# Designing a minibinder against an aldehyde-activating protein

The surface covered by this binder lies on the aldehyde-activating protein of Halopseudomonas oceani. Its strands offer aromatic and aliphatic side chains, with polar loops and a cysteine-rich stretch alongside. The binder is a helical protein of 63 residues. All structures and binding outcomes here come from computer prediction, and none has been measured experimentally.

Target sequence: MKGACLCGSVTFKIEEPIRNLYQCHCSLCRKATGAAANAATFVQRAAFHWLSGEGLITSYKRKSGFRSDFCSICGSPVPNNVSNSSMVWIPAGLLEEPVASQVSVHLHTRSAAPWERESAECIRLEGGANSLASLNNLL

Starting binder: SEQRRFNREVAELVLKMFEVKKKYGLTTEQTVEVMEPYAKENGYAKTAFDYAAALFNVMIAHQ

Modelled complex:
């Protein structure tokens, strides 16, 4: 399994199966991603290898132990070592192949943003609208 | 299934880690250290323990 950041400069490989995915809804994860949740997993450090761009990574860590590493070029969250652990944290969105594993756990749902709940009138499109006028009417 | 067993083992270990941490007033690192022999003695897979410990760290660090 290979992964890459948005600009492609930071790349890695994982030589073990992805066993599970989780989503964290805490306010730190929402701020770090700009999204409703941070979808991720863990792999053994021995199965994880940087392929390129490790020197482009900027690291931010809070006293609480929260850590956010990201590509200095494009801002994508990238893998980092879990403190006091043999595991590497993997942002699921960087994986370049479909992961067979499902999201099995949600963390900190009490802190979830109110806007992540879908209304009964939520419209689902499989792709883009055929035209911008069509999309404007739906929004 | 193997995936359902893995998920169950991870969930059980994380819940026990929180229980042990609270009961004995341990740090996160201390909790993981004492939980490793517990997991071995009770037949939990090493892979489930390692995942549970990482998830436990994330849950503690994230508020």
């Amino acid at each position: 399994m290979k992964g890459a950041c948005l600009c492609g400069s930071v790349t890695f490989k994982i030589e073990e199966p992805i066993r599970n995915l989780y989503q964290c809804h805490c306010s730190l994860c929402r701020k770090a991603t700009g999204a409703a949740a941070n979808a991720a997993t863990f792999v053994q450090r021995a199965a994880f290898h940087w392929l390129s761009g490790e020197g482009l990574i900027t690291s931010y860590k809070r006293k609480s132990g929260f850590r956010s590493d990201f590509c200095s070029i494009c801002g994508s969250p990238v893998p980092n070592n879990v403190s006091n652990s043999s595991m590497v944290w993997i942002p699921a969105g960087l994986l370049e192949e479909p992961v067979a594993s499902q999201v099995s756990v949600h963390l900190h749902t009490r802190s979830a943003a109110p806007w992540e709940r879908e209304s009964a009138e939520c419209i689902r499109l499989e792709g883009g609208a055929n035209s911008l006028a069509s999309l404007n009417n739906l929004l | 299934s193997e995936q359902r067993r893995f998920n169950r083992e991870v969930a059980e270990l994380v819940l026990k880690m929180f229980e042990v941490k609270k009961k004995y007033g341990l740090t996160t690192e201390q909790t993981v250290e004492v939980m490793e022999p517990y997991a071995k003695e009770n037949g939990y897979a090493k892979t489930a323990f390692d995942y549970a410990a990482a998830l436990f760290n994330v849950m503690i660090a994230h508020q």

At the start, the binder's third helix lies across target Tyr22, Phe42, Met87 and Leu107, while its first helix meets target Arg19 and Asn20. Each step makes one or more swaps in the baseline, the best design so far. Swaps always name binder residues.

## Step 1: Thr47Glu

Problem: What does an acid at position 47, in the third helix, do to the interface?

Solution: Predicted affinity is about the same. Threonine rests against target Arg19, whereas glutamate only grazes it and forms no salt bridge, despite the opposite charges. Thr47 stays.

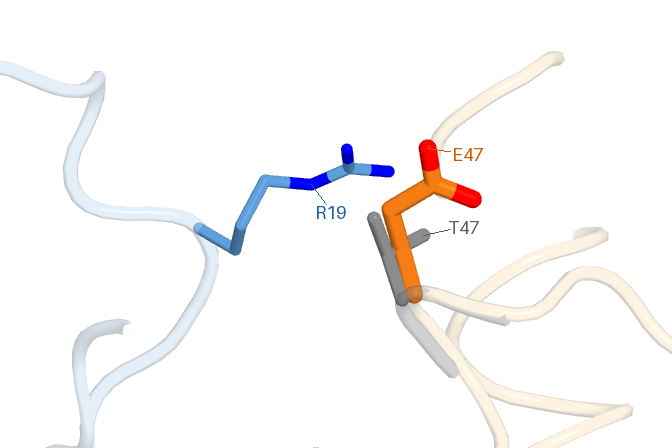
Thr47Glu beside target Arg19, with the old side chain in gray, the new one in orange and target residues in blue. Throughout, dashed lines are the polar contacts of just the one model drawn; the text counts only contacts that most of the models share.

## Step 2: Val58Met

Problem: How does the third helix respond to a longer hydrophobic side chain?

Solution: The modelled interaction hardly changes. Methionine keeps valine's contacts with target Tyr22 and Phe42 and also reaches Leu107. However, binder Leu55 loses target Tyr22 and Leu107, and binder His62 loses target Cys29, so packing seems merely redistributed. Val58 stays.

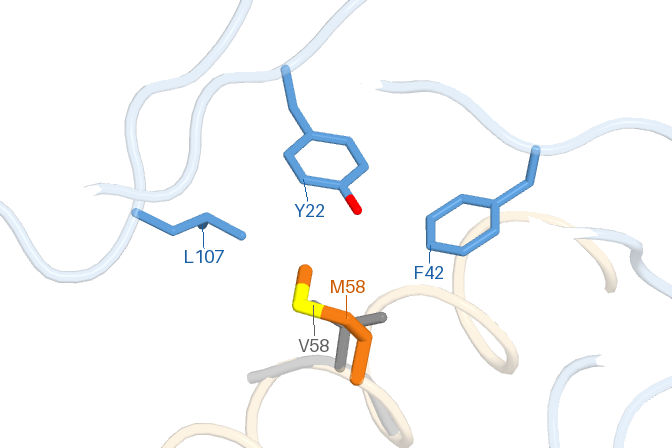
Val58Met with target Tyr22, Phe42 and Leu107.

## Step 3: Glu2Gln + Asn7His

Problem: What follows from these two polar swaps in the first helix?

Solution: Predicted affinity holds level. Neither residue at position 2 makes steady contact. His7 leans on target Asn20 where asparagine donated or accepted a hydrogen bond, and binder Tyr51 shifts its bond from that residue's backbone to its side chain. Neither swap is kept.

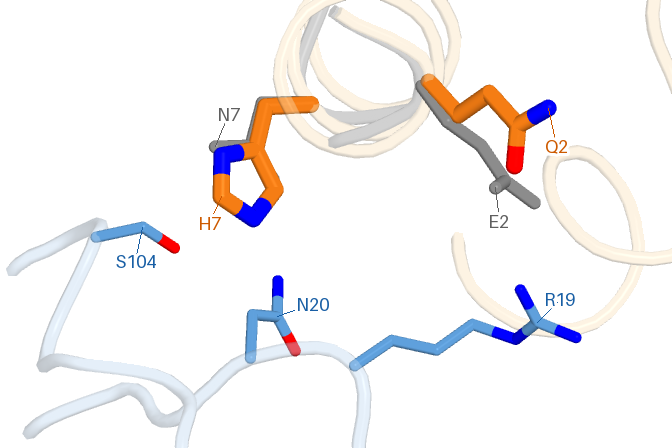
Glu2Gln + Asn7His with target Arg19, Asn20 and Ser104.

## Step 4: Asp50Ala + Leu55Glu + His62Leu

Problem: What happens when polarity is rearranged along the third helix and the tail after it?

Solution: Predicted affinity is much lower, and the binder cannot be placed reliably. Binder Asp50 had hydrogen-bonded to target Gln44, Leu55 had covered target Tyr22, Phe42 and Leu107, and His62 had nestled against target Cys24, Cys26, Cys29 and Phe66. Burying glutamate on a hydrophobic patch is plausibly costly, but any of the swaps could contribute. All are dropped.

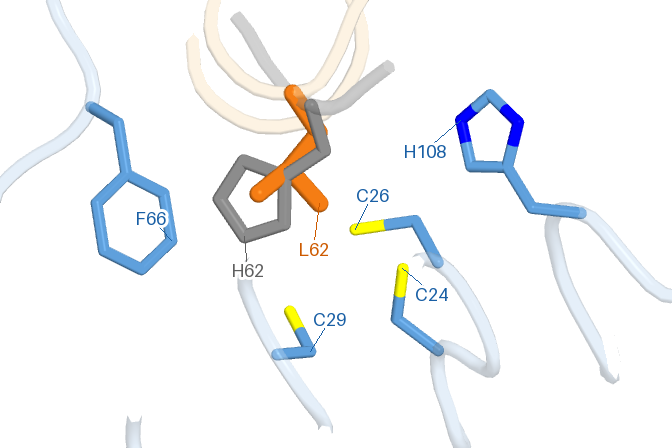
His62Leu with target Cys24, Cys26, Cys29, Phe66 and His108.

## Step 5: Phe6Glu + Ala54Leu

Problem: How do an acid in the first helix and a larger residue in the third fare together?

Solution: The modelled interaction gets weaker, with no dependable binding geometry. Binder Phe6 had lain against target Arg19 and Asn20, and Ala54 against target Phe42 and Met87. Losing the ring or crowding alanine's space could be responsible, and the baseline stands.

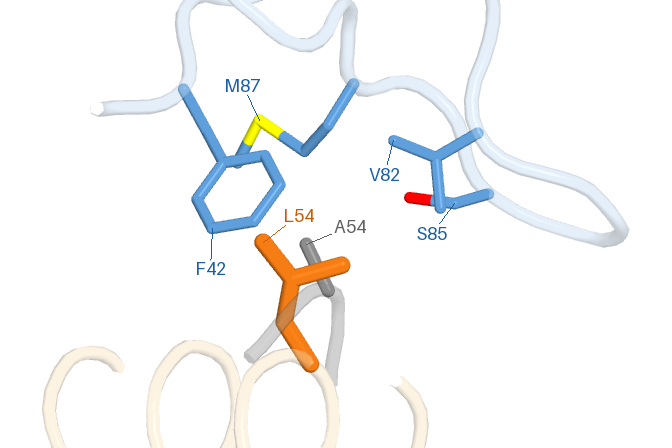
Ala54Leu with target Phe42, Val82, Ser85 and Met87.

## Step 6: Asn57Ser

Problem: What does a shorter polar side chain do at this third-helix position?

Solution: Predicted affinity is higher. Asparagine brushes target Val82 and Ser83, and serine brushes Val82 and Asn84, so the explanation probably lies elsewhere. Binder Asp50 trades target Gln44 for hydrogen bonds to Ser85 and Ser86, and binder Tyr51 gains target Met87, although binder Glu29 leaves target Asn84. Serine may let this target loop settle closer. Ser57 joins the baseline.

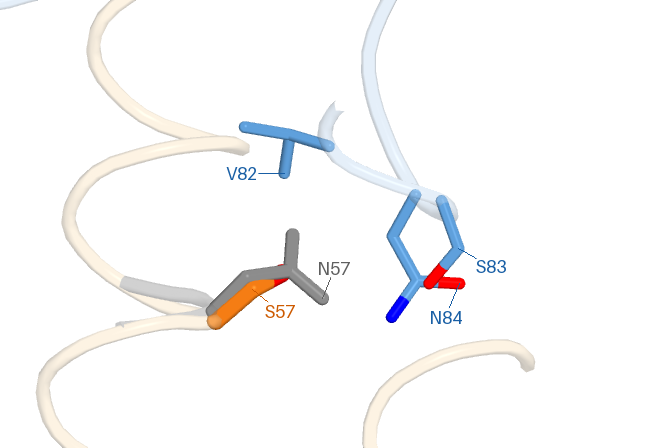
Asn57Ser with target Val82, Ser83 and Asn84.

## Step 7: Ala54Lys + Gln63Val

Problem: What comes of a lysine in the third helix and a valine at the chain's end?

Solution: Predicted affinity is far lower, and the binder's position becomes uncertain. Binder Ala54 had fitted against target Phe42, Val82 and Met87, while Gln63 only skimmed target His108 and Ser111. A long, charged side chain in that hydrophobic space is the likelier cause. Both swaps are discarded.

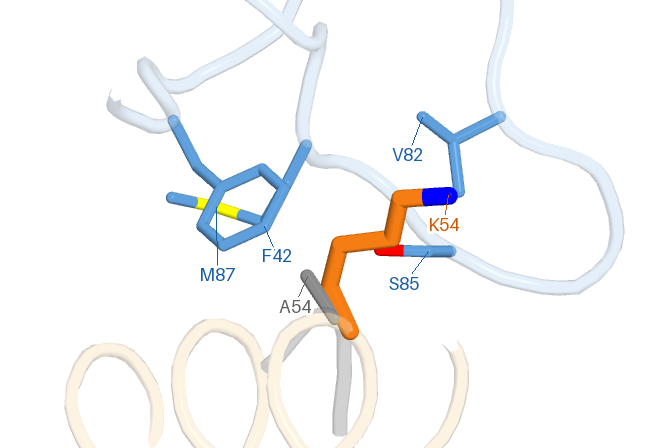
Ala54Lys with target Phe42, Val82, Ser85 and Met87.

## Step 8: Thr28Val + Ile60Glu

Problem: How does the design take a hydroxyl lost from the second helix and a charge added to the third?

Solution: The modelled interaction is essentially unchanged. Binder position 28 lightly touches target Asn84 with either residue, and position 60 has no lasting contact, so little appears to be at stake. The baseline remains.

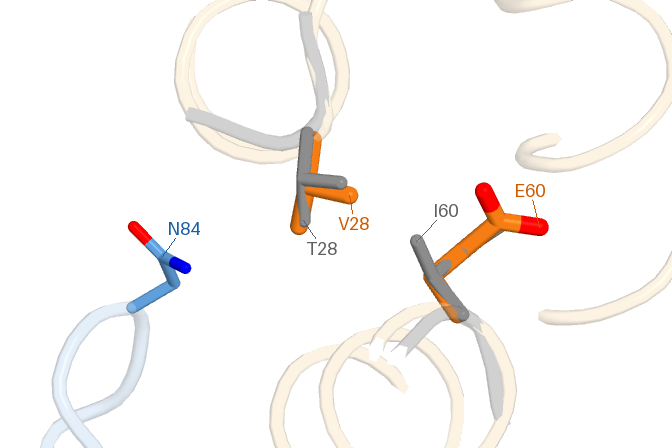
Thr28Val + Ile60Glu with target Asn84.

## Step 9: Val32Thr

Problem: What is the effect of replacing a methyl with a hydroxyl in the second helix?

Solution: The modelled interaction gets weaker. Valine's faint contact with target Asn84 disappears. Binder Asp50 also abandons target Ser85 and Ser86 for Gln44, and binder Ala54 loses target Val82. Valine may help hold the binder against this loop, and it stays.

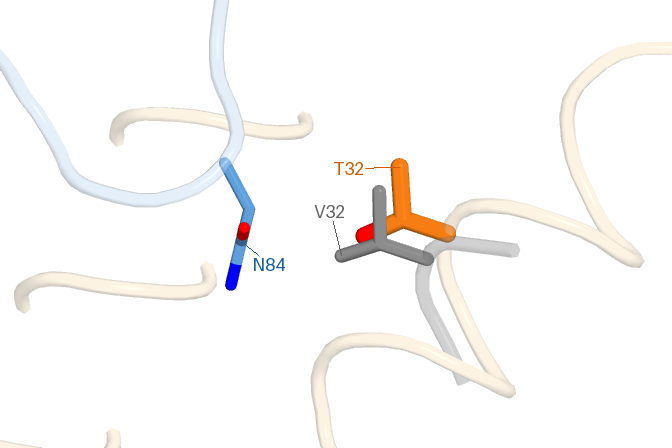
Val32Thr with target Asn84.

## Step 10: Asn7Ser + Asp50Asn + Ala54Phe

Problem: What happens when two hydrogen-bonding residues change and an aromatic ring enters the third helix?

Solution: Predicted affinity is much lower, and no trustworthy arrangement emerges. Binder Asn7 had bonded to target Asn20, and Asp50 to target Ser85 and Ser86. Phenylalanine may overfill the space at 54, as leucine and lysine might have, though none was tried alone. Nothing carries forward.

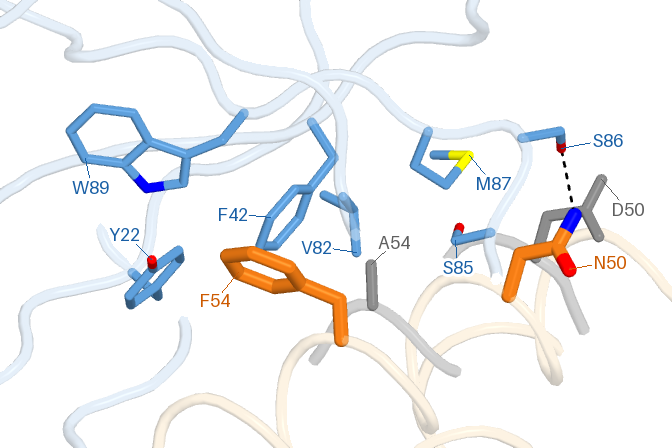
Asp50Asn + Ala54Phe with target Phe42, Val82, Ser85, Ser86 and Met87.

## Step 11: Asn7Met + Gln63Pro

Problem: How do nonpolar residues fare near the two ends of the binder?

Solution: Predicted affinity barely moves. Met7 replaces the hydrogen bond to target Asn20 with packing. Pro63, unlike the loosely placed glutamine, rests on target Cys26 and Leu28 and bonds through its backbone to Ser111. Binder Thr47 also meets target Arg19. These added contacts bring no clear gain, and neither swap is retained.

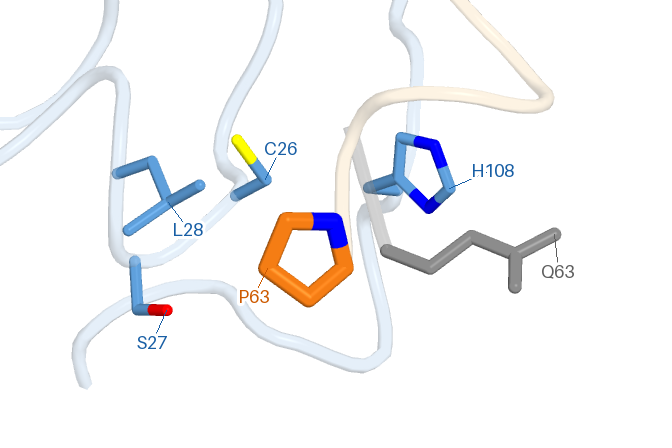
Gln63Pro with target Cys26, Ser27, Leu28 and His108.

## Step 12: Thr47Glu + Tyr51Trp + Ala61Trp

Problem: What do an acid and two tryptophans do along the third helix?

Solution: The modelled interaction gets stronger. Glu47, replacing a threonine that lay on target Gln44, forms a salt bridge with Arg19 despite nearby Glu16. Trp51 gives up tyrosine's bonds to target Asn20 and Thr41 but bonds to the Phe42 backbone, covering Asn20, Phe42 and Met87. Trp61 extends alanine's contact with target Gly65 to Ser64, Val82 and Asn84.

Binder Glu2 and Gln3 also engage target Arg19, and the binder's Thr28 backbone bonds to target Asn84. Thr47Glu alone was neutral earlier, which suggests a role for the broad rings, but the credit cannot be divided. All three enter the baseline.

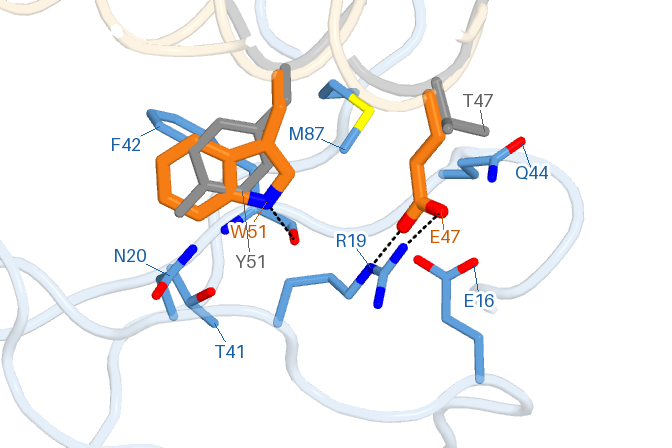
Thr47Glu + Tyr51Trp with target Glu16, Arg19, Asn20, Thr41, Phe42 and Met87.

## Step 13: Gln3His

Problem: What changes when a ring replaces this flexible amide in the first helix?

Solution: Predicted affinity is much as before. Glutamine hydrogen-bonds to the backbone and side chain of target Arg19, while histidine just grazes Arg19 and Asn20. Those bonds seem to contribute little, perhaps because water competes for them. Gln3 stays.

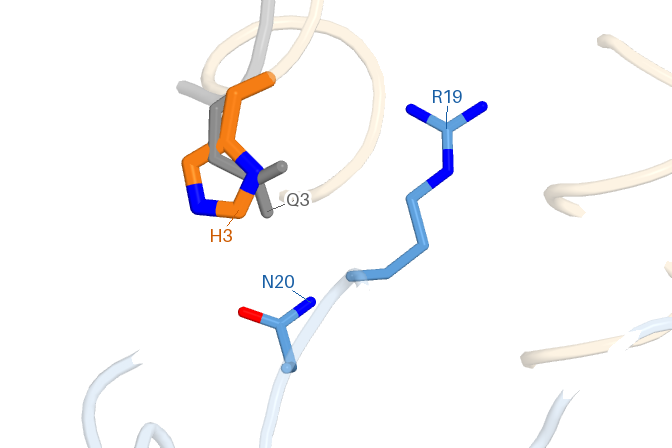
Gln3His with target Arg19 and Asn20.

## Step 14: Phe6Asp + His62Trp

Problem: What results from removing a ring in the first helix and enlarging one in the tail?

Solution: The modelled interaction gets far weaker, leaving the binder's placement unresolved. Binder Phe6 had lain on target Arg19, and His62 against the target's cysteines and Phe66. Tryptophan may be too bulky there, and aspartate cannot supply phenylalanine's flat face. Both are set aside.

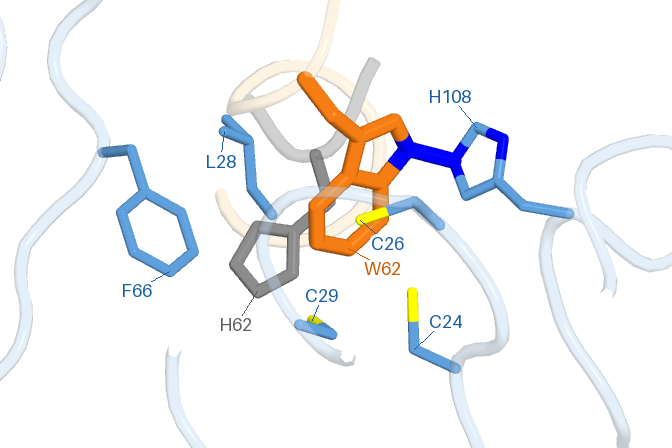
His62Trp with target Cys24, Cys26, Cys29, Phe66 and His108.

## Step 15: Trp61Ala + His62Phe

Problem: How does the end of the third helix behave with alanine followed by phenylalanine?

Solution: Predicted affinity is far lower. Ala61 stays by target Ser64 and Gly65 but cannot reach Val82 or Asn84. Phe62 keeps histidine's packing yet loses the backbone bond to target His108. Binder Glu2 loses target Arg19, and Thr28 and Val32 release target Asn84, while a few contacts form elsewhere. Either swap could drive the loss, so Trp61 and His62 remain.

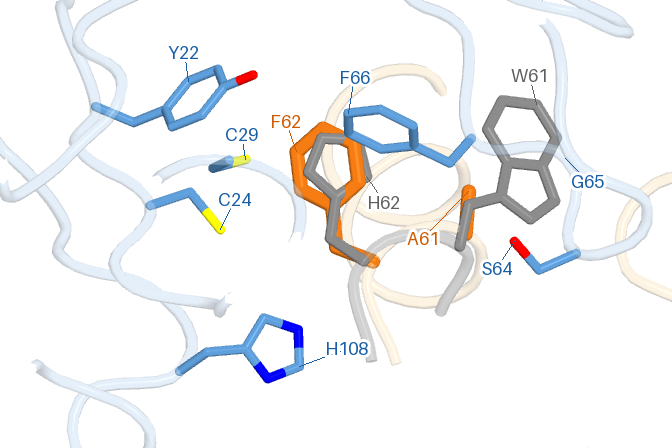
Trp61Ala + His62Phe with target Cys24, Cys29, Ser64, Gly65, Phe66 and His108.

## Step 16: Arg4Lys + Asp50Glu

Problem: What do two charge-preserving swaps, in the first and third helices, accomplish?

Solution: Predicted affinity is higher. Position 4 makes no steady contact with either residue. Glu50 retains aspartate's links to target Ser85, Ser86 and Met87 and adds hydrogen bonds to the Ser85 side chain and Ser86 backbone. Its longer reach is the probable reason, although it was not tried alone. Both swaps are carried forward.

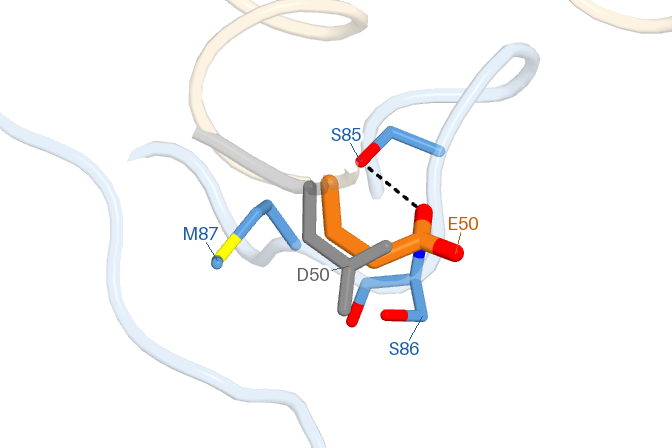
Asp50Glu with target Ser85, Ser86 and Met87.

## Step 17: Glu29Lys + Val32Thr

Problem: What do a charge reversal and an added hydroxyl do in the second helix?

Solution: The modelled interaction gets much weaker. Position 29 skims target Asn84 either way, but Thr32 loses valine's packing there. Binder Glu50 lets go of target Ser85 and Glu47 of target Gln44, though Trp61 gains target Ser83. This echoes the loop disturbance in step 9, and lysine may add to it. Neither swap is kept.

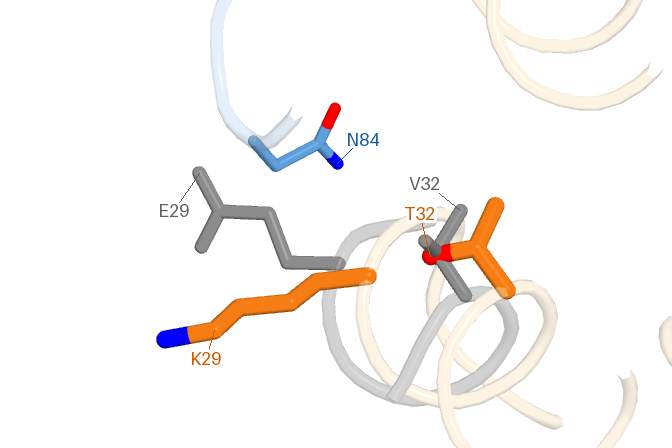
Glu29Lys + Val32Thr with target Asn84.

## Step 18: Thr28Val

Problem: What does this second-helix swap do alone, with the binder's Thr28 backbone now bonded to target Asn84?

Solution: Predicted affinity shows no clear change. Val28 keeps only a glancing contact with target Asn84, so the bond appears dispensable. Thr28 stays.

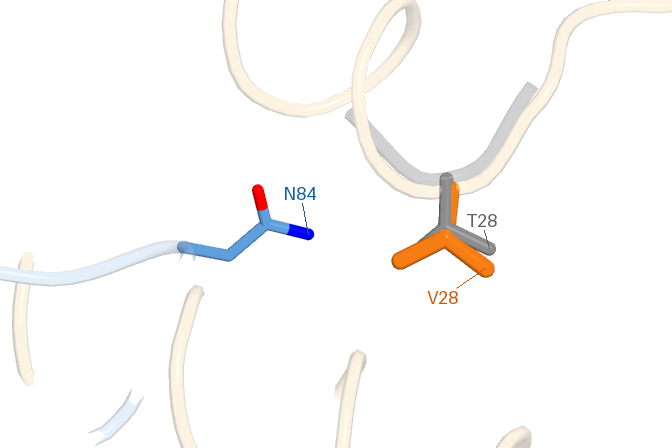
Thr28Val with target Asn84.

## The final design and what the target wants

The best design comes from step 16 and carries Arg4Lys + Thr47Glu + Asp50Glu + Tyr51Trp + Asn57Ser + Ala61Trp. Its predicted affinity is far higher than the starting binder's, and its interface is modelled with confidence.

Final binder: SEQKRFNREVAELVLKMFEVKKKYGLTTEQTVEVMEPYAKENGYAKEAFEWAAALFSVMIWHQ

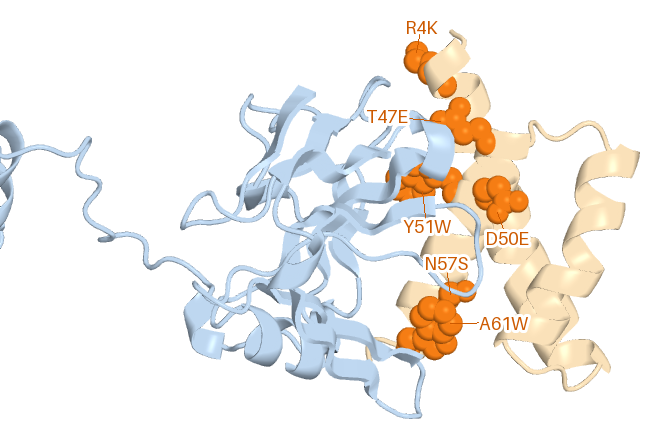
The final complex, with the target in pale blue, the binder in pale orange and side chains that differ from the start as orange spheres.

The predictions favor a hydrophobic third-helix face, with binder Trp51, Ala54, Leu55, Val58 and Met59 covering target Tyr22, Phe42, Met87 and Leu107. Along the target loop from Val82 to Ser86, they favor glutamate at binder position 50, a small serine at 57, tryptophan at 61 and valine at 32. Binder His62 suits the target's cysteine cluster, while Phe6 and Glu47 meet target Arg19. Positions 3, 7, 28, 60 and 63 appear more tolerant.

The predictions argue against threonine at 32. They also disfavor bulk at 54, acids at 6 or 55 and replacing His62, although those swaps were only tried in combination.